The target was a 4Fe-4S Wbl-type domain-containing protein from Acrocarpospora.

Target sequence: MTLLQLPRTIAPPNTLSDLNELRLTVMAYGTCRGTTNPDAWFPDEPDWEDDSQEATEARGTHKQTARMLCGGCPVRAECLEAALAEEQLLPRSAIHGIRGARSAWERLKLRRSRQRSATRQTRKAA

Starting nanobody, numbered sequentially along the chain: QVQLQESGGGLVQAGGSLRLSCAASGSLSNVFGMGWYRQAPGKQRELVAAITRVGRLIYANSVKGRFTISRDNAANTVYLQMNSLKPEDTAVYYCNVRVLLPNGNFYDYWGQGTQVTVSS

The predicted pose of the binder on its target:
């Protein structure tokens, strides 16, 4: 069993004030605070349209790197939710780096999955 | 400008419990978080648990489910209840108060440390 099998989750922030408190919590208690190798959090991302074997392998490597760098971080859930909230309206090309034990590719997939679930909830309530 | 007084360490058998206390005094209006770090010989100081100004609880993965942090705001005191202790919990435990400075940086105040030793 790995730490990544049962990740802690928290609710998305509802207000700008909630988001700011999450950001401050991550800045205060994140394990990447004080790293001597900040570039490790910013692997080169394949183009989104790139379906090559090389792009697929790079995305797998970035997923593994995210788990290695952030798997032990006590605020990884807060970091992920802050990232998703900050990135909600950004174009794909502006989404970078490892945040909350997730690669940029993974966070974009999570965003898309949540948008699809929100659309299904709206249809059921109507 | 913050003074910290720790208590509650000691020697305990594996599976046992201890409760650490830390009373804070001085200039407390800028406190962002209070909590506990630990340092074993030859290792870096690591976060154990913290409670933020809005009540958010932060735990290291290695202590989740075994340790509980709490705060008495009237007494400016933070507690760490440590249950199901393991030999790998052996360390010096330091109370921490983290303040948010006007420039946006954090500053840490530390207690003197209290030894916790868990025998197998």

Every structure described here, and every gain, loss or lack of change, was estimated by computation rather than measured.

The first design carried p.Gly33Val in the binder's CDR1 and was predicted to be damaging. Neither it nor the starting nanobody had a reliably placed complex, so no contact could explain the difference. The starting sequence remained the template, the best design so far and the basis for the next edit.

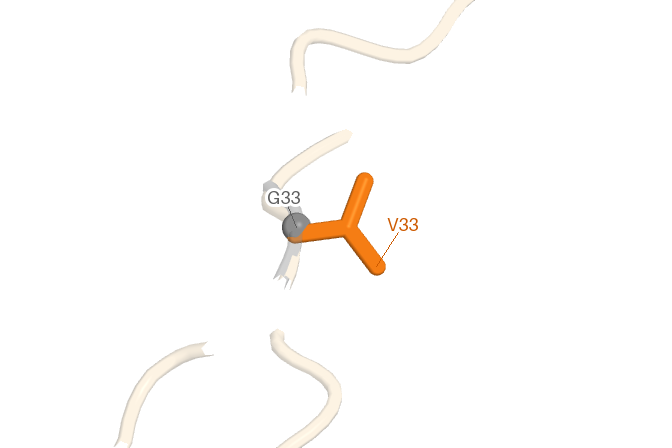
The p.Gly33Val site, with the old binder laid onto the new pose, the old side chain gray and the new one orange; target residues, blue in other close-ups, are too distant to appear. Throughout, dashed lines are the polar contacts of just the one model drawn; the text follows the consensus of the predictions, so the two can differ.

In CDR3, p.Arg98Glu was also predicted to be damaging. It reversed a positive charge, but the binder's position was uncertain both before and after, and the loss could not be traced to any target residue.

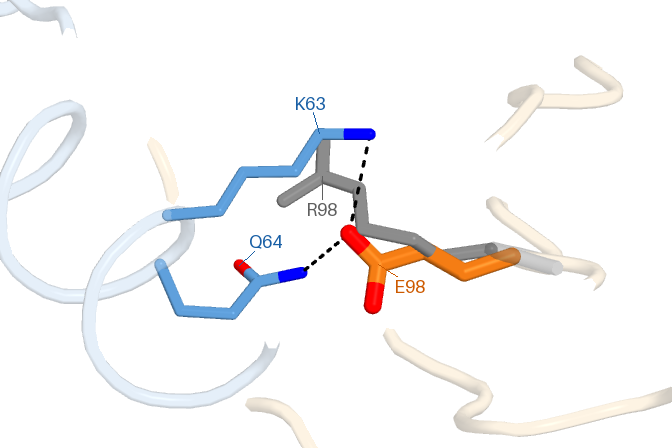
The p.Arg98Glu site with target Lys63 and Gln64, the old binder laid onto the new pose.

The CDR2 edit p.Ile58Leu was predicted to be advantageous, and this design became the template. A well-defined complex emerged, with Leu58 resting against target Tyr29 and Val75. Leucine is as large as isoleucine but branches one carbon farther from the backbone, which may have suited the shape of this hydrophobic patch.

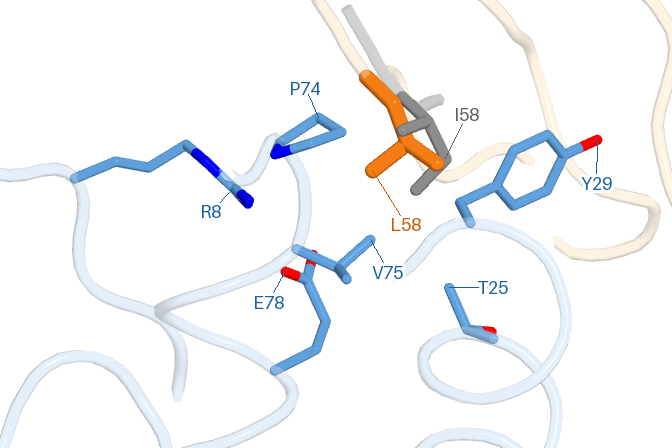
The p.Ile58Leu site among target Arg8, Thr25, Tyr29, Pro74, Val75 and Glu78.

At the same position, p.Leu58Pro was predicted to be severely damaging. Where leucine had met target Tyr29 and Val75, proline left the binder without a dependable placement. Its short ring probably could not fill the same space, and it may also have strained the backbone.

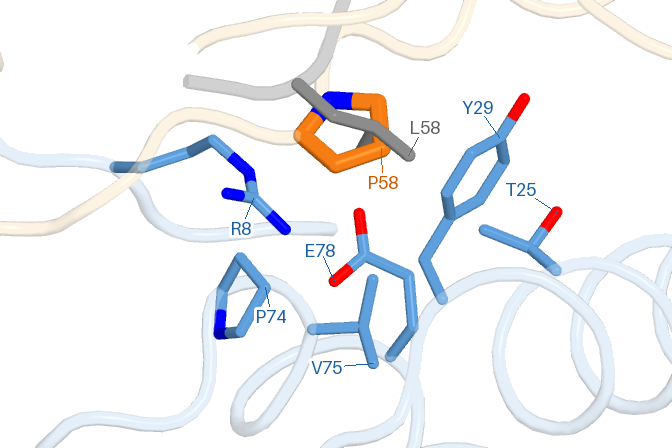
The p.Leu58Pro site, with target residues including Tyr29, Pro74 and Val75.

A strongly damaging effect was predicted for p.Gly33Arg. In the template, Gly33 only grazed target Tyr29; with arginine, the complex became uncertain. There was plausibly too little room beside that aromatic ring for a long, charged side chain.

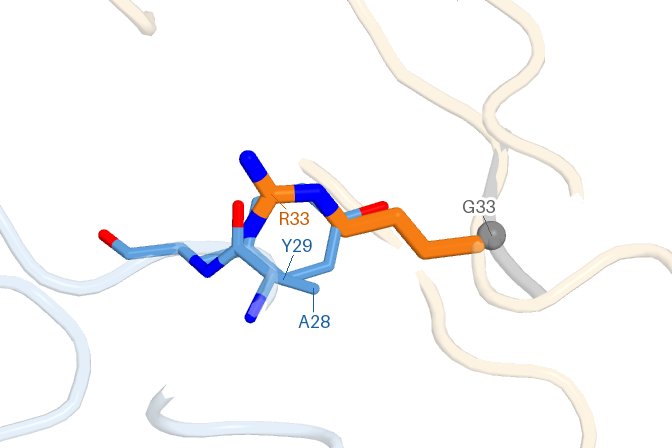
The p.Gly33Arg variant laid onto the template's pose, beside target Ala28 and Tyr29.

The edit p.Arg98Lys was predicted to be advantageous and was carried forward. Arg98 had lain against target Ala28 and Tyr29 and donated a hydrogen bond to the Ala28 backbone, but it was also close to the target's positively charged Arg33. Lysine kept the packing and the bond without that close approach, suggesting relief of charge repulsion. Elsewhere, binder Asn61 gained a hydrogen bond to target Arg76, which may have contributed.

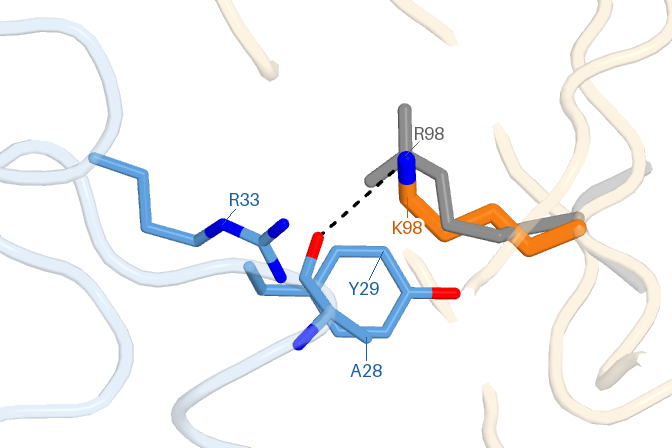
The p.Arg98Lys site with target Ala28, Tyr29 and Arg33.

Farther along CDR3, p.Phe106Trp was predicted to be damaging. Phenylalanine had covered Leu24, Met27 and Ala28 on a target helix, whereas tryptophan retained only Leu24 and Ala28. The larger ring apparently matched this nonpolar surface less closely.

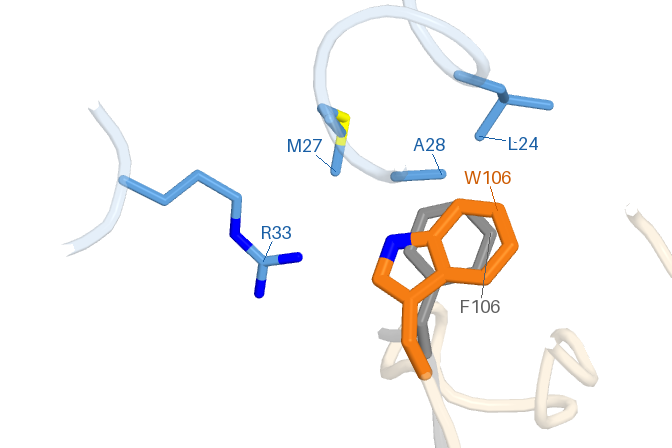
The p.Phe106Trp site with target Leu24, Met27, Ala28 and Arg33.

For p.Phe106Arg, the predicted effect was severely damaging. The binder no longer had a clear position on the target. A charged group would be a poor partner for target Leu24, Met27 and Ala28, which phenylalanine had contacted, and the target's nearby Arg33 might have repelled it.

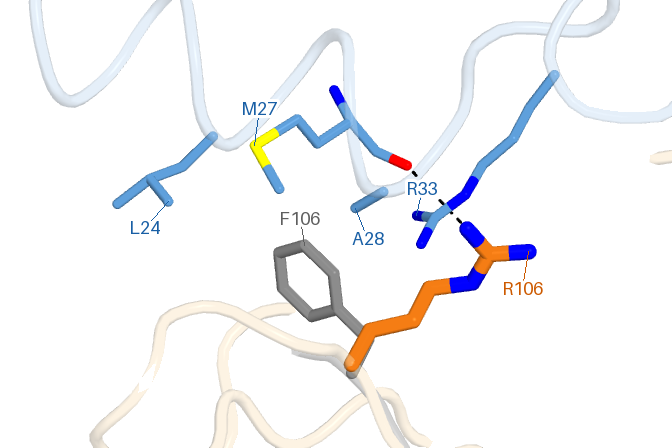
The p.Phe106Arg site with target Leu24, Met27, Ala28 and Arg33.

The design with p.Leu57Asn, in CDR2, was predicted to be damaging. Leucine had just brushed target Arg8, and asparagine made no consistent contact. So small a change at the interface did not readily explain the result.

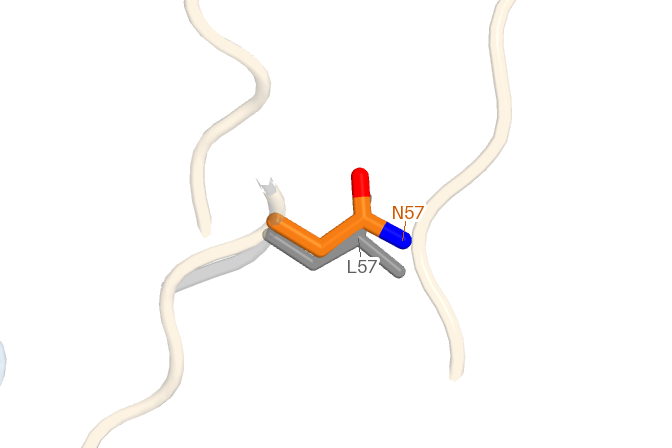
The p.Leu57Asn site, with no target residue near enough to be drawn.

In the same loop, p.Val54Ser was predicted to be highly damaging. Valine had leaned against target Glu21, while the serine design could not be placed reliably. Even glutamate has a nonpolar stretch in its side chain, and the smaller, polar serine may have been unable to cover it.

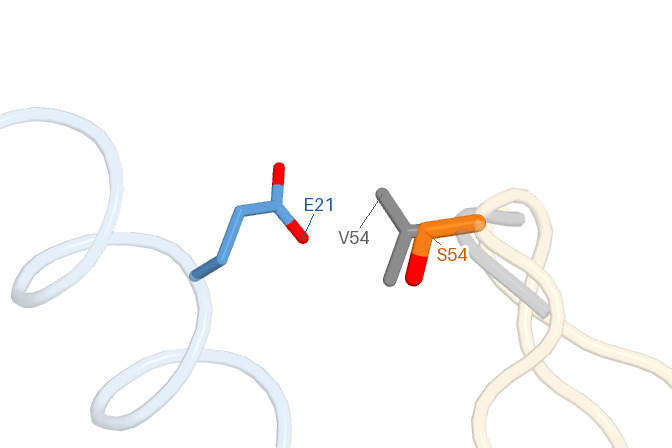
The p.Val54Ser variant laid onto the template's pose, beside target Glu21.

The edit p.Arg56Lys was predicted to be strongly damaging. Like arginine, lysine lay against target Glu78 and formed a salt bridge with it, so the local contacts did not explain the size of the loss. However, the hydrogen bond from binder Asn61 to target Arg76 disappeared. Arginine's broad, flat guanidinium group may have held a geometry that charge alone could not maintain.

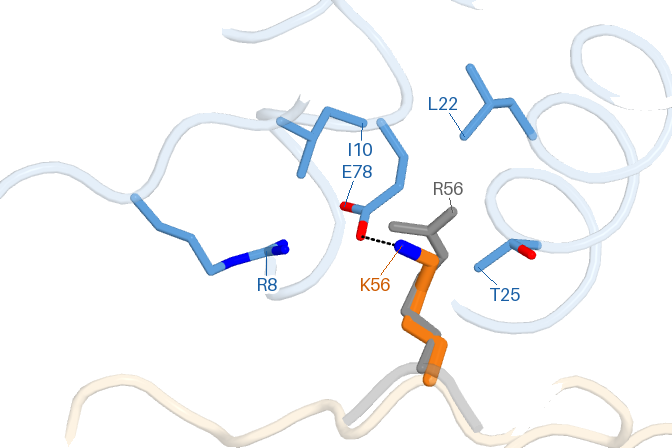
The p.Arg56Lys site among target Arg8, Ile10, Leu22, Thr25 and Glu78.

Back in CDR3, p.Phe106Met was predicted to be tolerated, with essentially no change from the template. Methionine reached the same target residues as phenylalanine: Leu24, Met27 and Ala28. This suggested that hydrophobic fit mattered more here than aromaticity. The template kept Phe106.

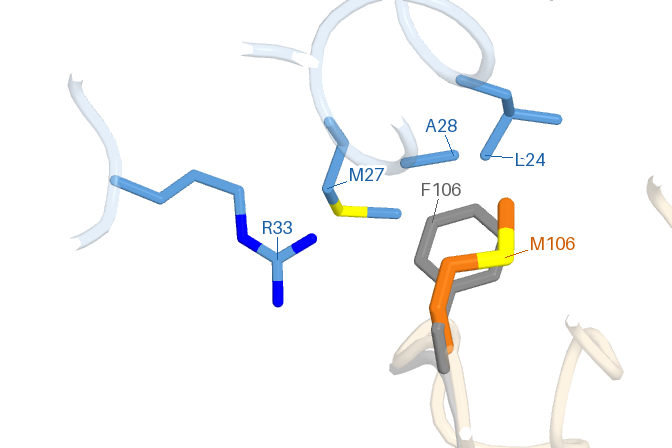
The p.Phe106Met site with target Leu24, Met27, Ala28 and Arg33.

A severely damaging outcome was predicted for p.Arg53Tyr in CDR2. Arginine's salt bridge with target Glu21 gave way to a glancing contact from the neutral tyrosine. The binder also shifted, and its Asn61 lost the hydrogen bond to target Arg76, as though the ion pair had helped to orient the whole interface.

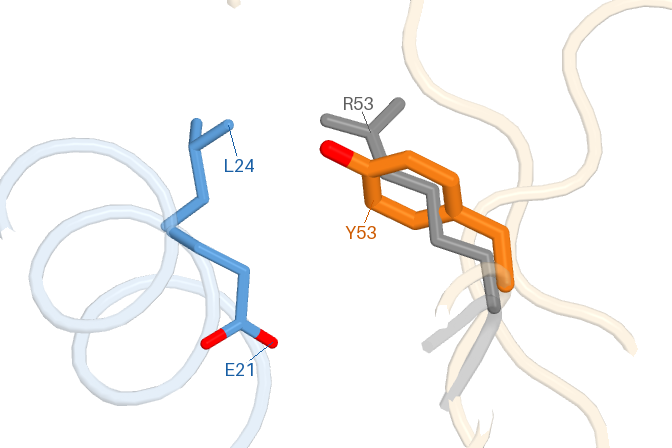
The p.Arg53Tyr site with target Glu21 and Leu24.

When p.Gly33Val was made again, now alongside Leu58 and Lys98, it was predicted to be highly damaging. Glycine had lightly touched target Tyr29, and with valine no trustworthy arrangement remained. Since both a nonpolar and a charged replacement had fared poorly, the position probably depended on glycine's small size or backbone freedom.

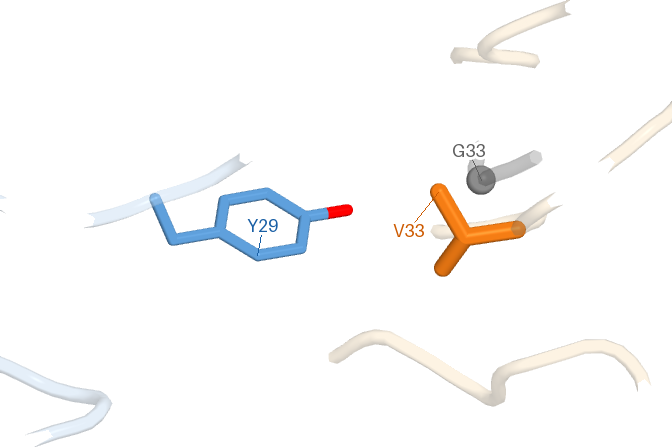
The p.Gly33Val site beside target Tyr29.

The edit p.Arg56Asn was predicted to be severely damaging, and it left the binder's placement unresolved. Short and neutral, asparagine could not reproduce arginine's salt bridge with target Glu78. Together with the lysine design, this pointed to a need for arginine's shape as well as its charge.

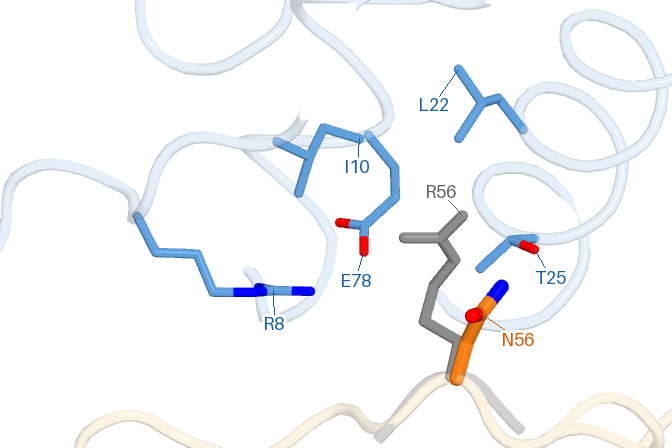
The p.Arg56Asn variant laid onto the template's pose, among target Arg8, Ile10, Leu22, Thr25 and Glu78.

In CDR3, p.Pro102Ser was predicted to be strongly advantageous, and the design became the template. Neither proline nor serine made a persistent contact with the target, so the contacts offered no explanation. Removing proline's backbone constraint may have let the loop seat its other residues more comfortably.

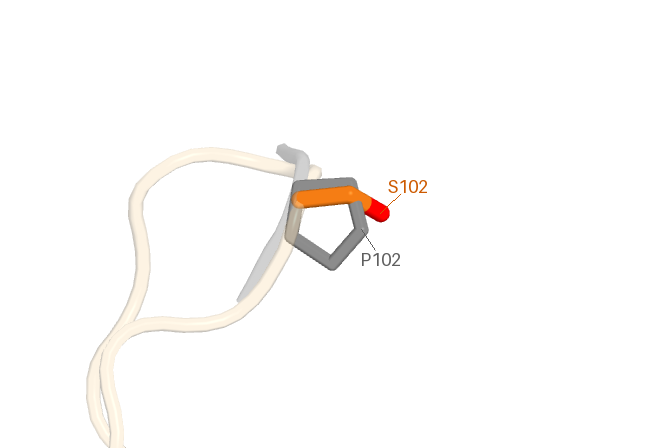
The p.Pro102Ser site, with no target residue near enough to be drawn.

On this template, p.Arg53Asn was predicted to be highly damaging. Arginine had paired with target Glu21, whereas the asparagine design had no well-defined complex. As with tyrosine, loss of the long, positively charged side chain was the likely cause.

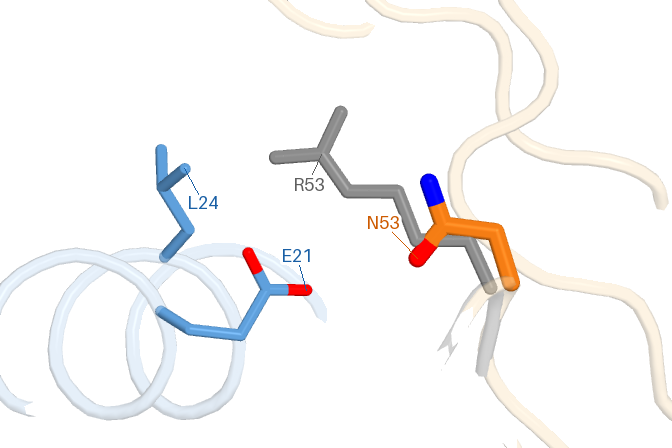
The p.Arg53Asn variant laid onto the template's pose, beside target Glu21 and Leu24.

The best design overall combined p.Ile58Leu, p.Arg98Lys and p.Pro102Ser: QVQLQESGGGLVQAGGSLRLSCAASGSLSNVFGMGWYRQAPGKQRELVAAITRVGRLLYANSVKGRFTISRDNAANTVYLQMNSLKPEDTAVYYCNVKVLLSNGNFYDYWGQGTQVTVSS

Together, these edits were predicted to be strongly advantageous relative to the starting nanobody, and the interface was modelled with confidence.

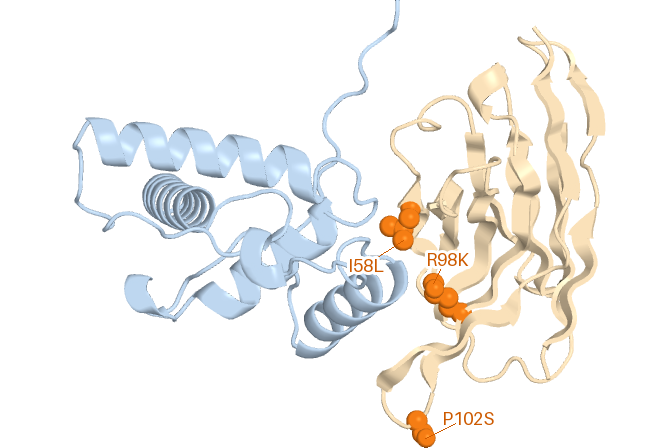
The whole final complex, with the target pale blue, the binder pale orange and the side chains of Leu58, Lys98 and Ser102 as orange spheres.

The predictions favored a binder that covered the target's helical surface from Glu21 to Tyr29 with well-fitted nonpolar side chains. Binder Phe32 lay along this stretch, Leu100 met target Leu24, and Leu47 and Ala50 met target Tyr29, although none of these binder positions was edited. Position 58 did best with leucine against target Tyr29 and Val75. Position 106 accepted phenylalanine or methionine over target Leu24, Met27 and Ala28.

Around this core, the predictions favored arginine at binder positions 53 and 56, paired with target Glu21 and Glu78 respectively, and valine at 54. Lysine was preferred at 98, where it bonded to the backbone of target Ala28. Framework Asn61 added hydrogen bonds to target Arg76 and the backbone of target Gly71, while serine was preferred to proline at 102 without any lasting contact.

The changes to avoid were added bulk at binder Gly33, proline at 58, tryptophan or arginine at 106, small polar replacements at 54 and 57, and loss of either salt-bridging arginine. Even conservative edits depended on their setting: exchanging arginine for lysine was predicted to be advantageous at 98 and strongly damaging at 56.